# Fitting an antibody Fv to a bacterial HicB-like antitoxin

The surface this antibody covers on its target, a bacterial HicB-like antitoxin domain protein, takes in one face of a helix, the neighboring strands and several loops. It mixes aliphatic and aromatic side chains with polar and charged ones. All structures and outcomes here come from a structure prediction model, and no binding has been measured.

Target sequence: MSESQYEMIIYWDKTDNIYIADVPELPGCIAHGKSKKEALENAEKAVALWLKTAKEDGIQIPEPKGRLMYA

Starting Fv: VH: QVQLVQSGAEVKKPGASVKVSCKASGYTFTDHPIHWVRQAPGQGLEWMGWIMPRNGLKNYAQKVQGRVTMTADTSTSTAYMDLRSLRSDDTAVYYCAREYRRQILDVWGQGTTVTVSS VL: DIVMTQTPLSLSVTPGQPASISCKSSQSQEHDFVLVRRYWYLQKPGQPPQLLIYEVSNRASGVPDRFSGSGSGTDFTLKISRVEAEDVGIYYCMQSLQLHATFGQGTKVEIK

The predicted pose of the binder on its target:
């Protein structure tokens, strides 16, 4: 399983004053942290959980597409 | 303005199937998941699943897994929920809802009543 | 399976008085690296549900400031500082965790 091949977007969230790591290719896969590094590390864990849950539930796992190119 | 308009009421016998439609307008249909939520008479809301119209990615609630199919037709901006092998406890109002972002369900359809009776 | 428990299930309020609804998730915090989202919906009589509060404490567009949300961990709360006649209906909490969403069983709010 290639958890690191999905695009990750890390940004500051003003509402909760935290860094968010969003994985747009995996809907609902969102992590957070007090730093960009922590958010990234947590995103790797969140991707692993997402993929495990998807397998258990029989959900089609999307292929990583690299950088998302369309709106 | 964002709007979801659902198909009309259905009456079905046990063992049949039902397909409810949800036509979206006022936004870019392919940018937002559509969720399905049902409500049996006198009961609370029960989440059924979602579909992402852009790529057909979907997830279903465990209780309906194996009996439900969610699809989206991007050419008509219409989402569908097909529930098979109907039972009397599938009698409910079925809602579609748009996920704006991060699972915020901000716009809901008017509901479709499905009655399953002998 | 995640269970969302609301208390109370029914609430009868004198107009102008405060109301508070609690929601508790059965899921533990063993996945604290995942951002768990919490929401409140109101279903007025004869209407589909409508969003009141998203992401714990943010009011949806057009929602009066007498509504407020708060909470952390598995517990979160909706407060209405002064209940009005238009606030009657059934209030649902919702939690989403990655691929799944779960509603609470609902709290019916009435004016007495």
């Amino acid at each position: 399983m290639s958890e690191s091949q999905y695009e990750m977007i890390i940004y500051w969230d003003k509402t909760d004053n935290i860094y968010i790591a969003d994985v747009p290719e995996l809907p609902g896969c969102i992590a957070h942290g007090k730093s960009k590094k922590e958010a990234l590390e947590n995103a790797e864990k969140a991707v692993a959980l997402w993929l495990k849950t998807a397998k258990e539930d029989g959900i089609q796992i999307p292929e990583p597409k690299g950088r998302l190119m369309y709106a | 303005q964002v709007q979801l308009v659902q198909s009309g009421a259905e009456v079905k016998k046990p063992g049949a199937s039902v397909k409810v439609s949800c036509k979206a307008s006022g936004y870019t249909f392919t940018d937002h998941p559509i969720h399905w939520v049902r409500q049996a008479p006198g009961q609370g809301l029960e989440w059924m699943g979602w579909i992402m119209p852009r790529n057909g990615l979907k997830n279903y609630a465990q209780k309906v897994q194996g009996r439900v199919t969610m699809t989206a037709d991007t050419s008509t901006s219409t989402a569908y929920m097909d529930l098979r092998s109907l039972r009397s406890d599938d009698t409910a109002v079925y809602y579609c809802a748009r996920e704006y972002r991060r699972q915020i369900l901000d716009v809901w359809g008017q509901g479709t009543t499905v009655t399953v009776s002998s | 399976d995640i269970v969302m428990t609301q208390t109370p299930l029914s609430l009868s309020v004198t107009p102008g008085q405060p109301a508070s609804i609690s929601c508790k998730s059965s899921q533990s915090q063993e996945h604290d690296f995942v951002l768990v989202r919490r929401y409140w919906y109101l279903q007025k009589p004869g209407q589909p549900p409508q969003l009141l509060i998203y992401e714990v404490s943010n009011r949806a567009s057009g929602v009066p400031d007498r509504f407020s949300g708060s909470g952390s961990g598995t517990d979160f709360t909706l407060k209405i500082s002064r209940v009005e006649a238009e606030d009657v209906g059934i209030y649902y909490c919702m939690q989403s965790l990655q691929l799944h969403a779960t509603f609470g069983q609902g709290t019916k709010v009435e004016i007495k």

Residues are numbered sequentially along each chain, without an antibody numbering scheme. Each mutant is built from, and compared with, the best design so far, called the working design.

## 1. Light-chain L35F

Light-chain L35F, in CDR-L1, is predicted to stabilize the complex greatly. The starting Fv has no reliable placement on the target, whereas the mutant settles with its new phenylalanine against target I18, I20, I30 and H32. A broad ring probably covers this largely hydrophobic patch better than leucine can. The mutant becomes the working design.

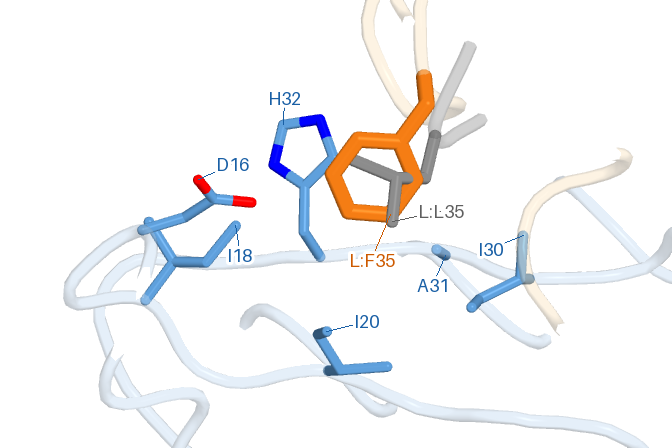
Light-chain L35F, with the old side chain in gray, the new one in orange, and target residues including I18, I20, I30 and H32 in blue. Dashes in these pictures mark polar contacts in a single prediction; the description keeps to bonds found in a majority of the models.

## 2. Light-chain L99I

In CDR-L3, light-chain L99I comes out behind in the prediction. Both isomers rest against target W50, T53, A54 and I59, but heavy-chain R101 loses its hydrogen bond to target Y11. Branching closer to the backbone may shift how the Fv sits, so leucine stays.

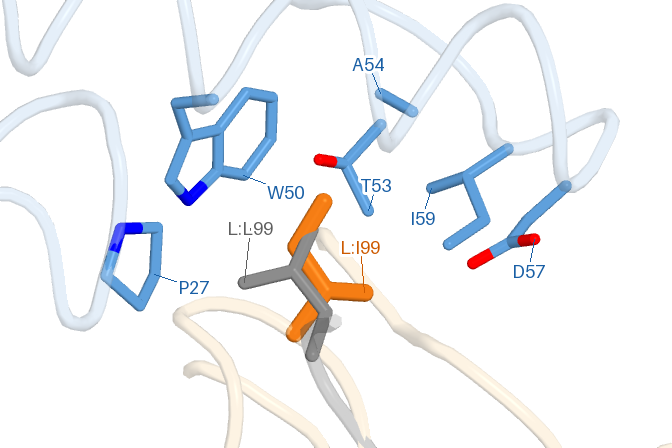
Light-chain L99I beside target W50, T53, A54 and I59.

## 3. Light-chain F33K

Light-chain F33K brings a large predicted loss. The CDR-L1 phenylalanine lies along the target helix at N42, K45, A46 and L49, and with lysine the Fv can no longer be placed with confidence. Losing the ring's flat surface is a likely cause, perhaps compounded by repulsion from target K45.

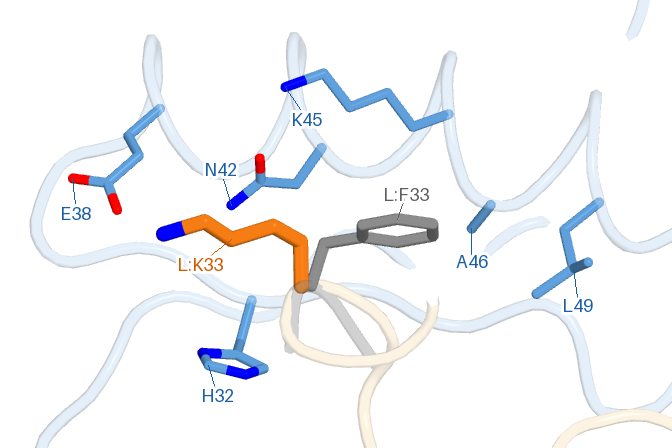
Light-chain F33K with target N42, K45, A46 and L49.

## 4. Light-chain F35I

With light-chain F35I, the Fv is predicted to bind far worse. The ring's contacts with target I18, I20, I30 and H32 give way to an uncertain binding mode. Since neither leucine nor isoleucine yields a settled complex, this patch seems to need aromatic size or shape as well as hydrophobicity.

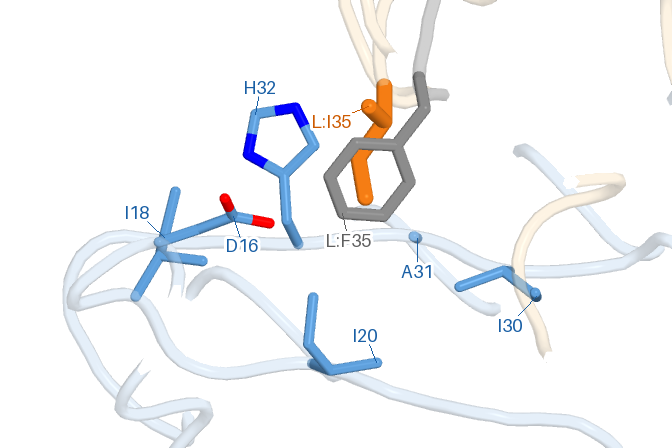
Light-chain F35I near target I18, I20, I30 and H32.

## 5. Heavy-chain R102L

Heavy-chain R102L, in CDR-H3, is predicted to destabilize the complex severely. Arginine forms salt bridges with target D13 and D16 and leans on I30, while the leucine mutant finds no dependable orientation. Leucine could offer nonpolar contact but cannot pair with carboxylates, which suggests that the charge matters.

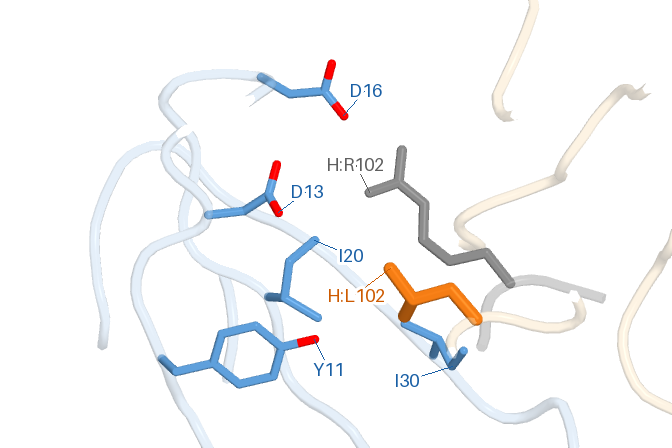
Heavy-chain R102L with target D13, D16 and I30.

## 6. Light-chain F33I

The light-chain F33I mutant falls far behind in the prediction. Without the ring against target N42, K45, A46 and L49, no convincing arrangement of the complex emerges. Isoleucine is nonpolar and uncharged, so the missing ring is a simpler explanation than repulsion for both this result and the lysine one.

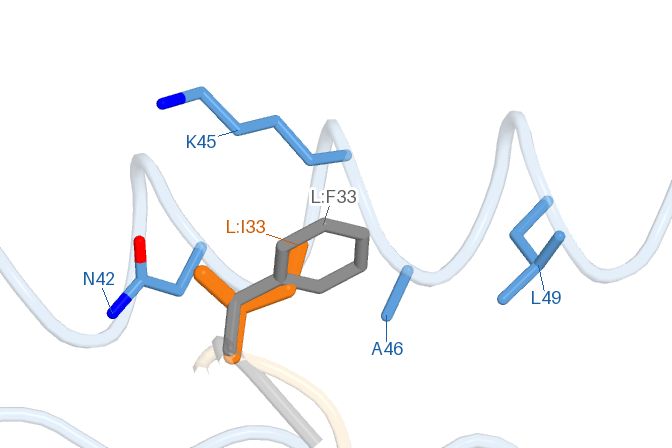
Light-chain F33I alongside target N42, K45, A46 and L49.

## 7. Light-chain H31V

A predicted loss follows light-chain H31V in CDR-L1. Histidine sits against target L49, which valine only grazes, and light-chain F35 loses contact with target I18. The shorter side chain probably lacks the reach to cover this part of the helix.

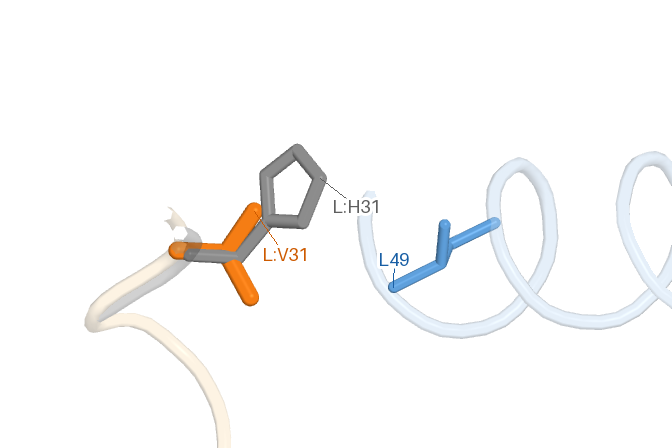
Light-chain H31V next to target L49.

## 8. Heavy-chain W50M

Heavy-chain W50M, in CDR-H2, is predicted to bind worse. Methionine keeps tryptophan's contact with target P27, and heavy-chain N55 gains a hydrogen bond to the backbone of target E25. However, heavy-chain R101 comes away from target Y11, and light-chain F35 from target I18. The rigid indole may help hold the wider interface in position.

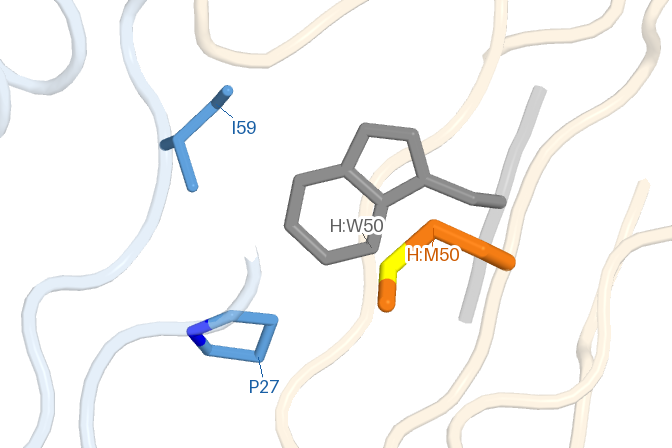
Heavy-chain W50M with target P27 and I59.

## 9. Light-chain F33D

Light-chain F33D is predicted to destabilize the complex sharply. Phenylalanine covers target N42, K45, A46 and L49, whereas aspartate leaves the Fv's position unresolved. A carboxylate could in principle pair with target K45, but that possibility apparently cannot make up for the ring.

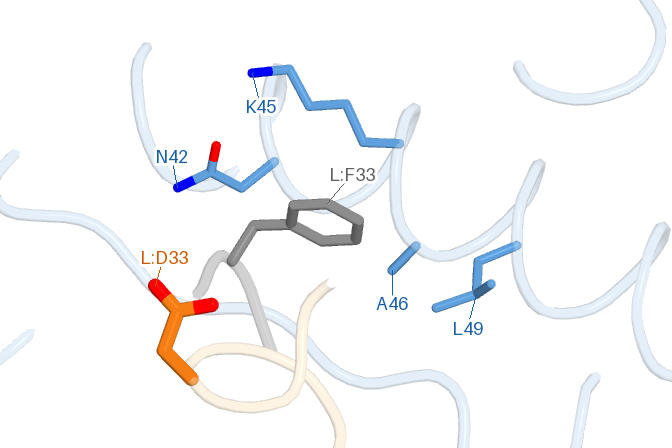
Light-chain F33D laid onto the earlier design's pose, with target N42, K45, A46 and L49.

## 10. Heavy-chain L57A

The predicted loss from heavy-chain L57A is large. This CDR-H2 leucine touches target P27, W50, Q60 and P62, and alanine retains only P62. Heavy-chain R101 also loses its packing against target Y11. A methyl group seems too small to span the space between the target's loops and helix.

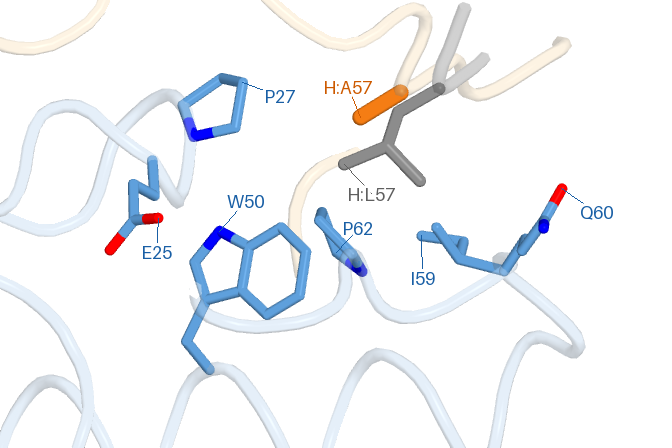
Heavy-chain L57A among target P27, W50, Q60 and P62.

## 11. Heavy-chain N59F

Heavy-chain N59F, also in CDR-H2, comes out behind in the prediction. Phenylalanine still meets target I59 but cannot make asparagine's hydrogen bond to target D57. Contacts from heavy-chain Q103 to target G28 and from light-chain F35 to target I18 disappear too. A small polar group appears to suit this spot better than extra bulk.

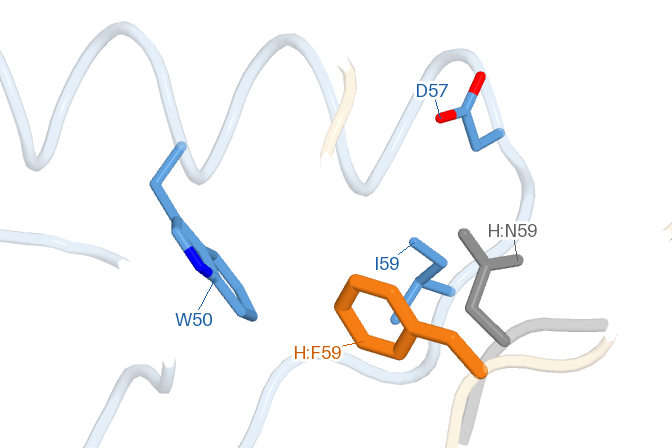
Heavy-chain N59F near target W50, D57 and I59.

## 12. Light-chain L99V

Light-chain L99V is predicted to bind worse. Valine keeps target W50, T53 and I59 but no longer reaches A54. Light-chain Q98 picks up target L49 and W50, and light-chain H100 settles against target D57, while heavy-chain R101 leaves target Y11 and light-chain F35 leaves target I18. Together with the isoleucine result, this suggests that leucine's shape fits better than a β-branched one.

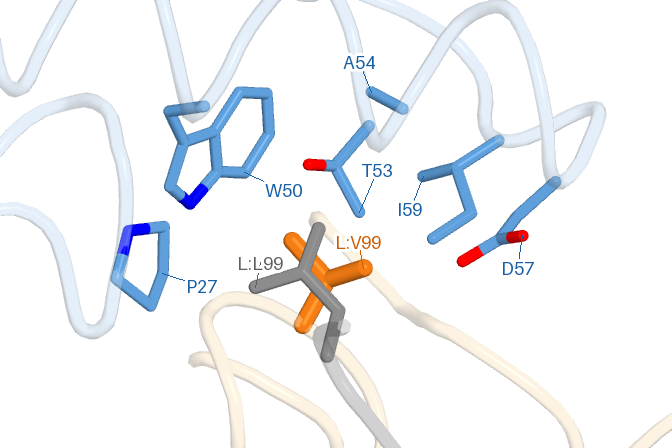
Light-chain L99V beside target W50, T53, A54 and I59.

## 13. Heavy-chain L57V

Heavy-chain L57V leaves the prediction essentially unchanged. Valine gives up target P27 and Q60 but holds W50 and P62. New hydrogen bonds link heavy-chain N55 to the backbone of target E25, and the light-chain F33 backbone to that of target H32. These bonds and the retained target W50 contact may explain why valine fares better than alanine.

Light-chain F35 again loses target I18, so that contact alone is unlikely to explain the earlier losses. The working design keeps leucine.

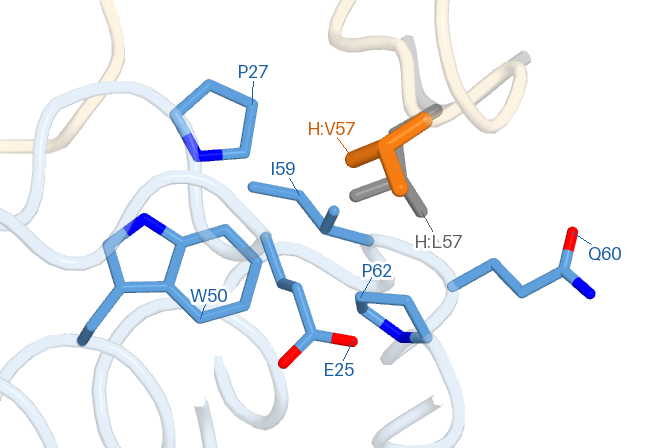
Heavy-chain L57V with target E25, P27, W50, Q60 and P62.

## 14. Heavy-chain L57Y

With heavy-chain L57Y, the design drops far behind in the prediction. Leucine fits among target P27, W50, Q60 and P62, but tyrosine yields no trustworthy model of the complex. Crowding is a plausible cause, and the alanine and valine results also fit a site suited to a medium-sized side chain.

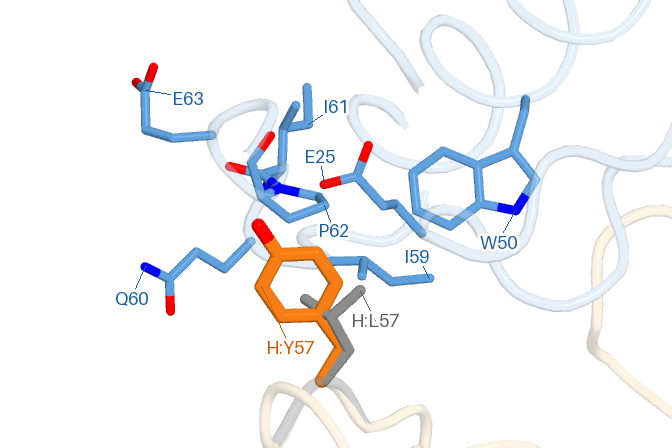
Heavy-chain L57Y overlaid on the earlier design's pose, with target W50, I59, Q60 and P62.

## 15. Light-chain V34I

Light-chain V34I, in CDR-L1, gives a predicted gain. Valine lightly brushes target I30, H32 and A46, and isoleucine extends that light touch to L49. The extra carbon may fill a little space between strand and helix, though such faint contacts explain the gain only partly. The substitution joins light-chain L35F in the working design.

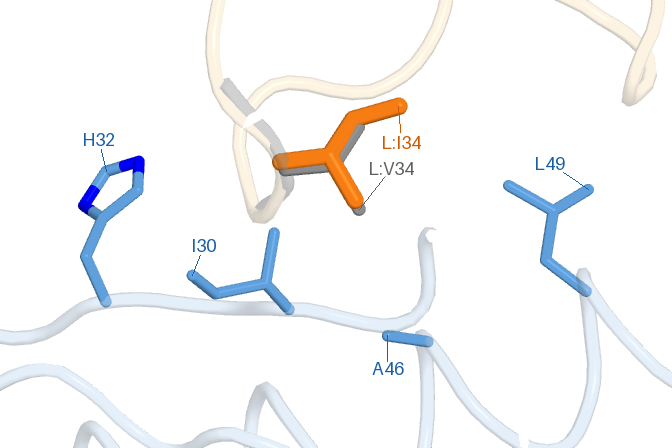
Light-chain V34I near target I30, H32, A46 and L49.

## 16. Light-chain N58K

In CDR-L2, light-chain N58K is predicted to stabilize the complex. Asparagine makes no consistent contact with the target, whereas lysine forms a salt bridge with target D16. Light-chain E55 also lies near that aspartate, so the added positive charge may ease repulsion between the acids. This substitution is carried forward too.

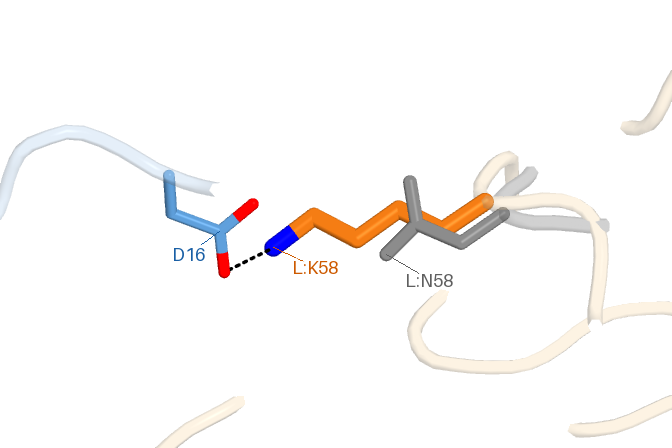
Light-chain N58K with target D16.

## 17. Light-chain F33D

Repeated on the updated working design, light-chain F33D is predicted to bind far worse. Removing the ring from target N42, K45, A46 and L49 again leaves the docking uncertain. The neighboring isoleucine and the added salt bridge do not appear to compensate.

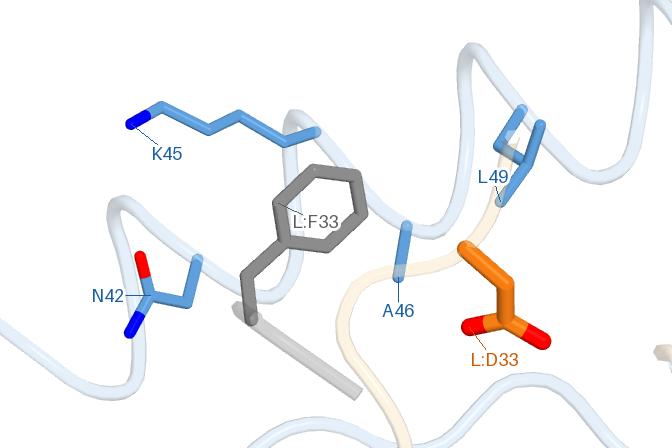
Light-chain F33D superimposed on the earlier design's pose, with target N42, K45, A46 and L49.

## 18. Light-chain Q98T

Light-chain Q98T comes out about level in the prediction. The CDR-L3 glutamine only skims target T53 and D57, and threonine skims T53 alone. With so little contact, there is probably little to lose. The working design keeps glutamine.

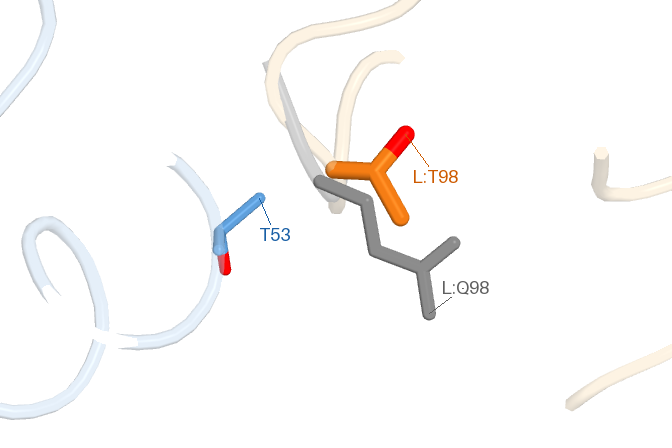
Light-chain Q98T next to target T53.

## The resulting design

The best design is mutant 16, which carries light-chain V34I, L35F and N58K. It is predicted to bind far better than the starting Fv, although confidence in its modelled interface is only moderate.

Final Fv: VH: QVQLVQSGAEVKKPGASVKVSCKASGYTFTDHPIHWVRQAPGQGLEWMGWIMPRNGLKNYAQKVQGRVTMTADTSTSTAYMDLRSLRSDDTAVYYCAREYRRQILDVWGQGTTVTVSS VL: DIVMTQTPLSLSVTPGQPASISCKSSQSQEHDFIFVRRYWYLQKPGQPPQLLIYEVSKRASGVPDRFSGSGSGTDFTLKISRVEAEDVGIYYCMQSLQLHATFGQGTKVEIK

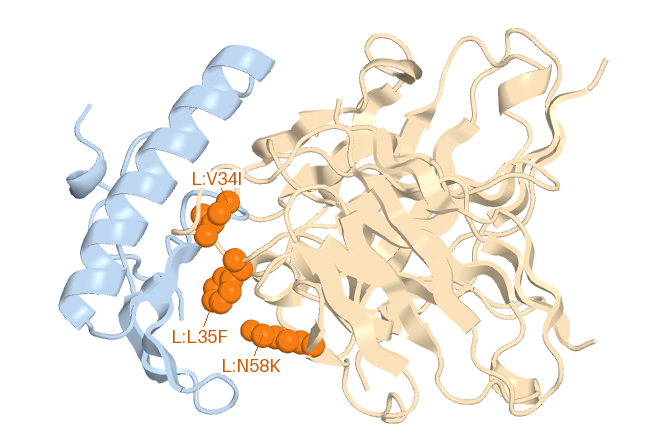
The whole final complex, with the target in pale blue, the Fv in pale orange, and the side chains of light-chain V34I, L35F and N58K as orange spheres.

## What this target wants from a binder

The predictions favor aromatic rings in CDR-L1: light-chain F33 on the target helix around K45, A46 and L49, and light-chain F35 on target strand residues I20, I30 and H32. Between them, light-chain I34 is preferred to valine, while light-chain H31 adds cover over target L49.

Around target W50, they favor medium-sized aliphatic side chains, with leucine at light-chain 99 and leucine or valine at heavy-chain 57. Heavy-chain W50 is preferred to methionine against target P27. The target's acids are best met by complementary partners: heavy-chain R102 for D13 and D16, light-chain K58 for D16, and a hydrogen bond from heavy-chain N59 for D57.

The largest predicted penalties come from replacing either CDR-L1 phenylalanine, exchanging heavy-chain R102 for leucine, or putting something as small as alanine or as large as tyrosine at heavy-chain 57. The predictions also disfavor β-branched residues at light-chain 31 and 99, and a bulky nonpolar ring at heavy-chain 59.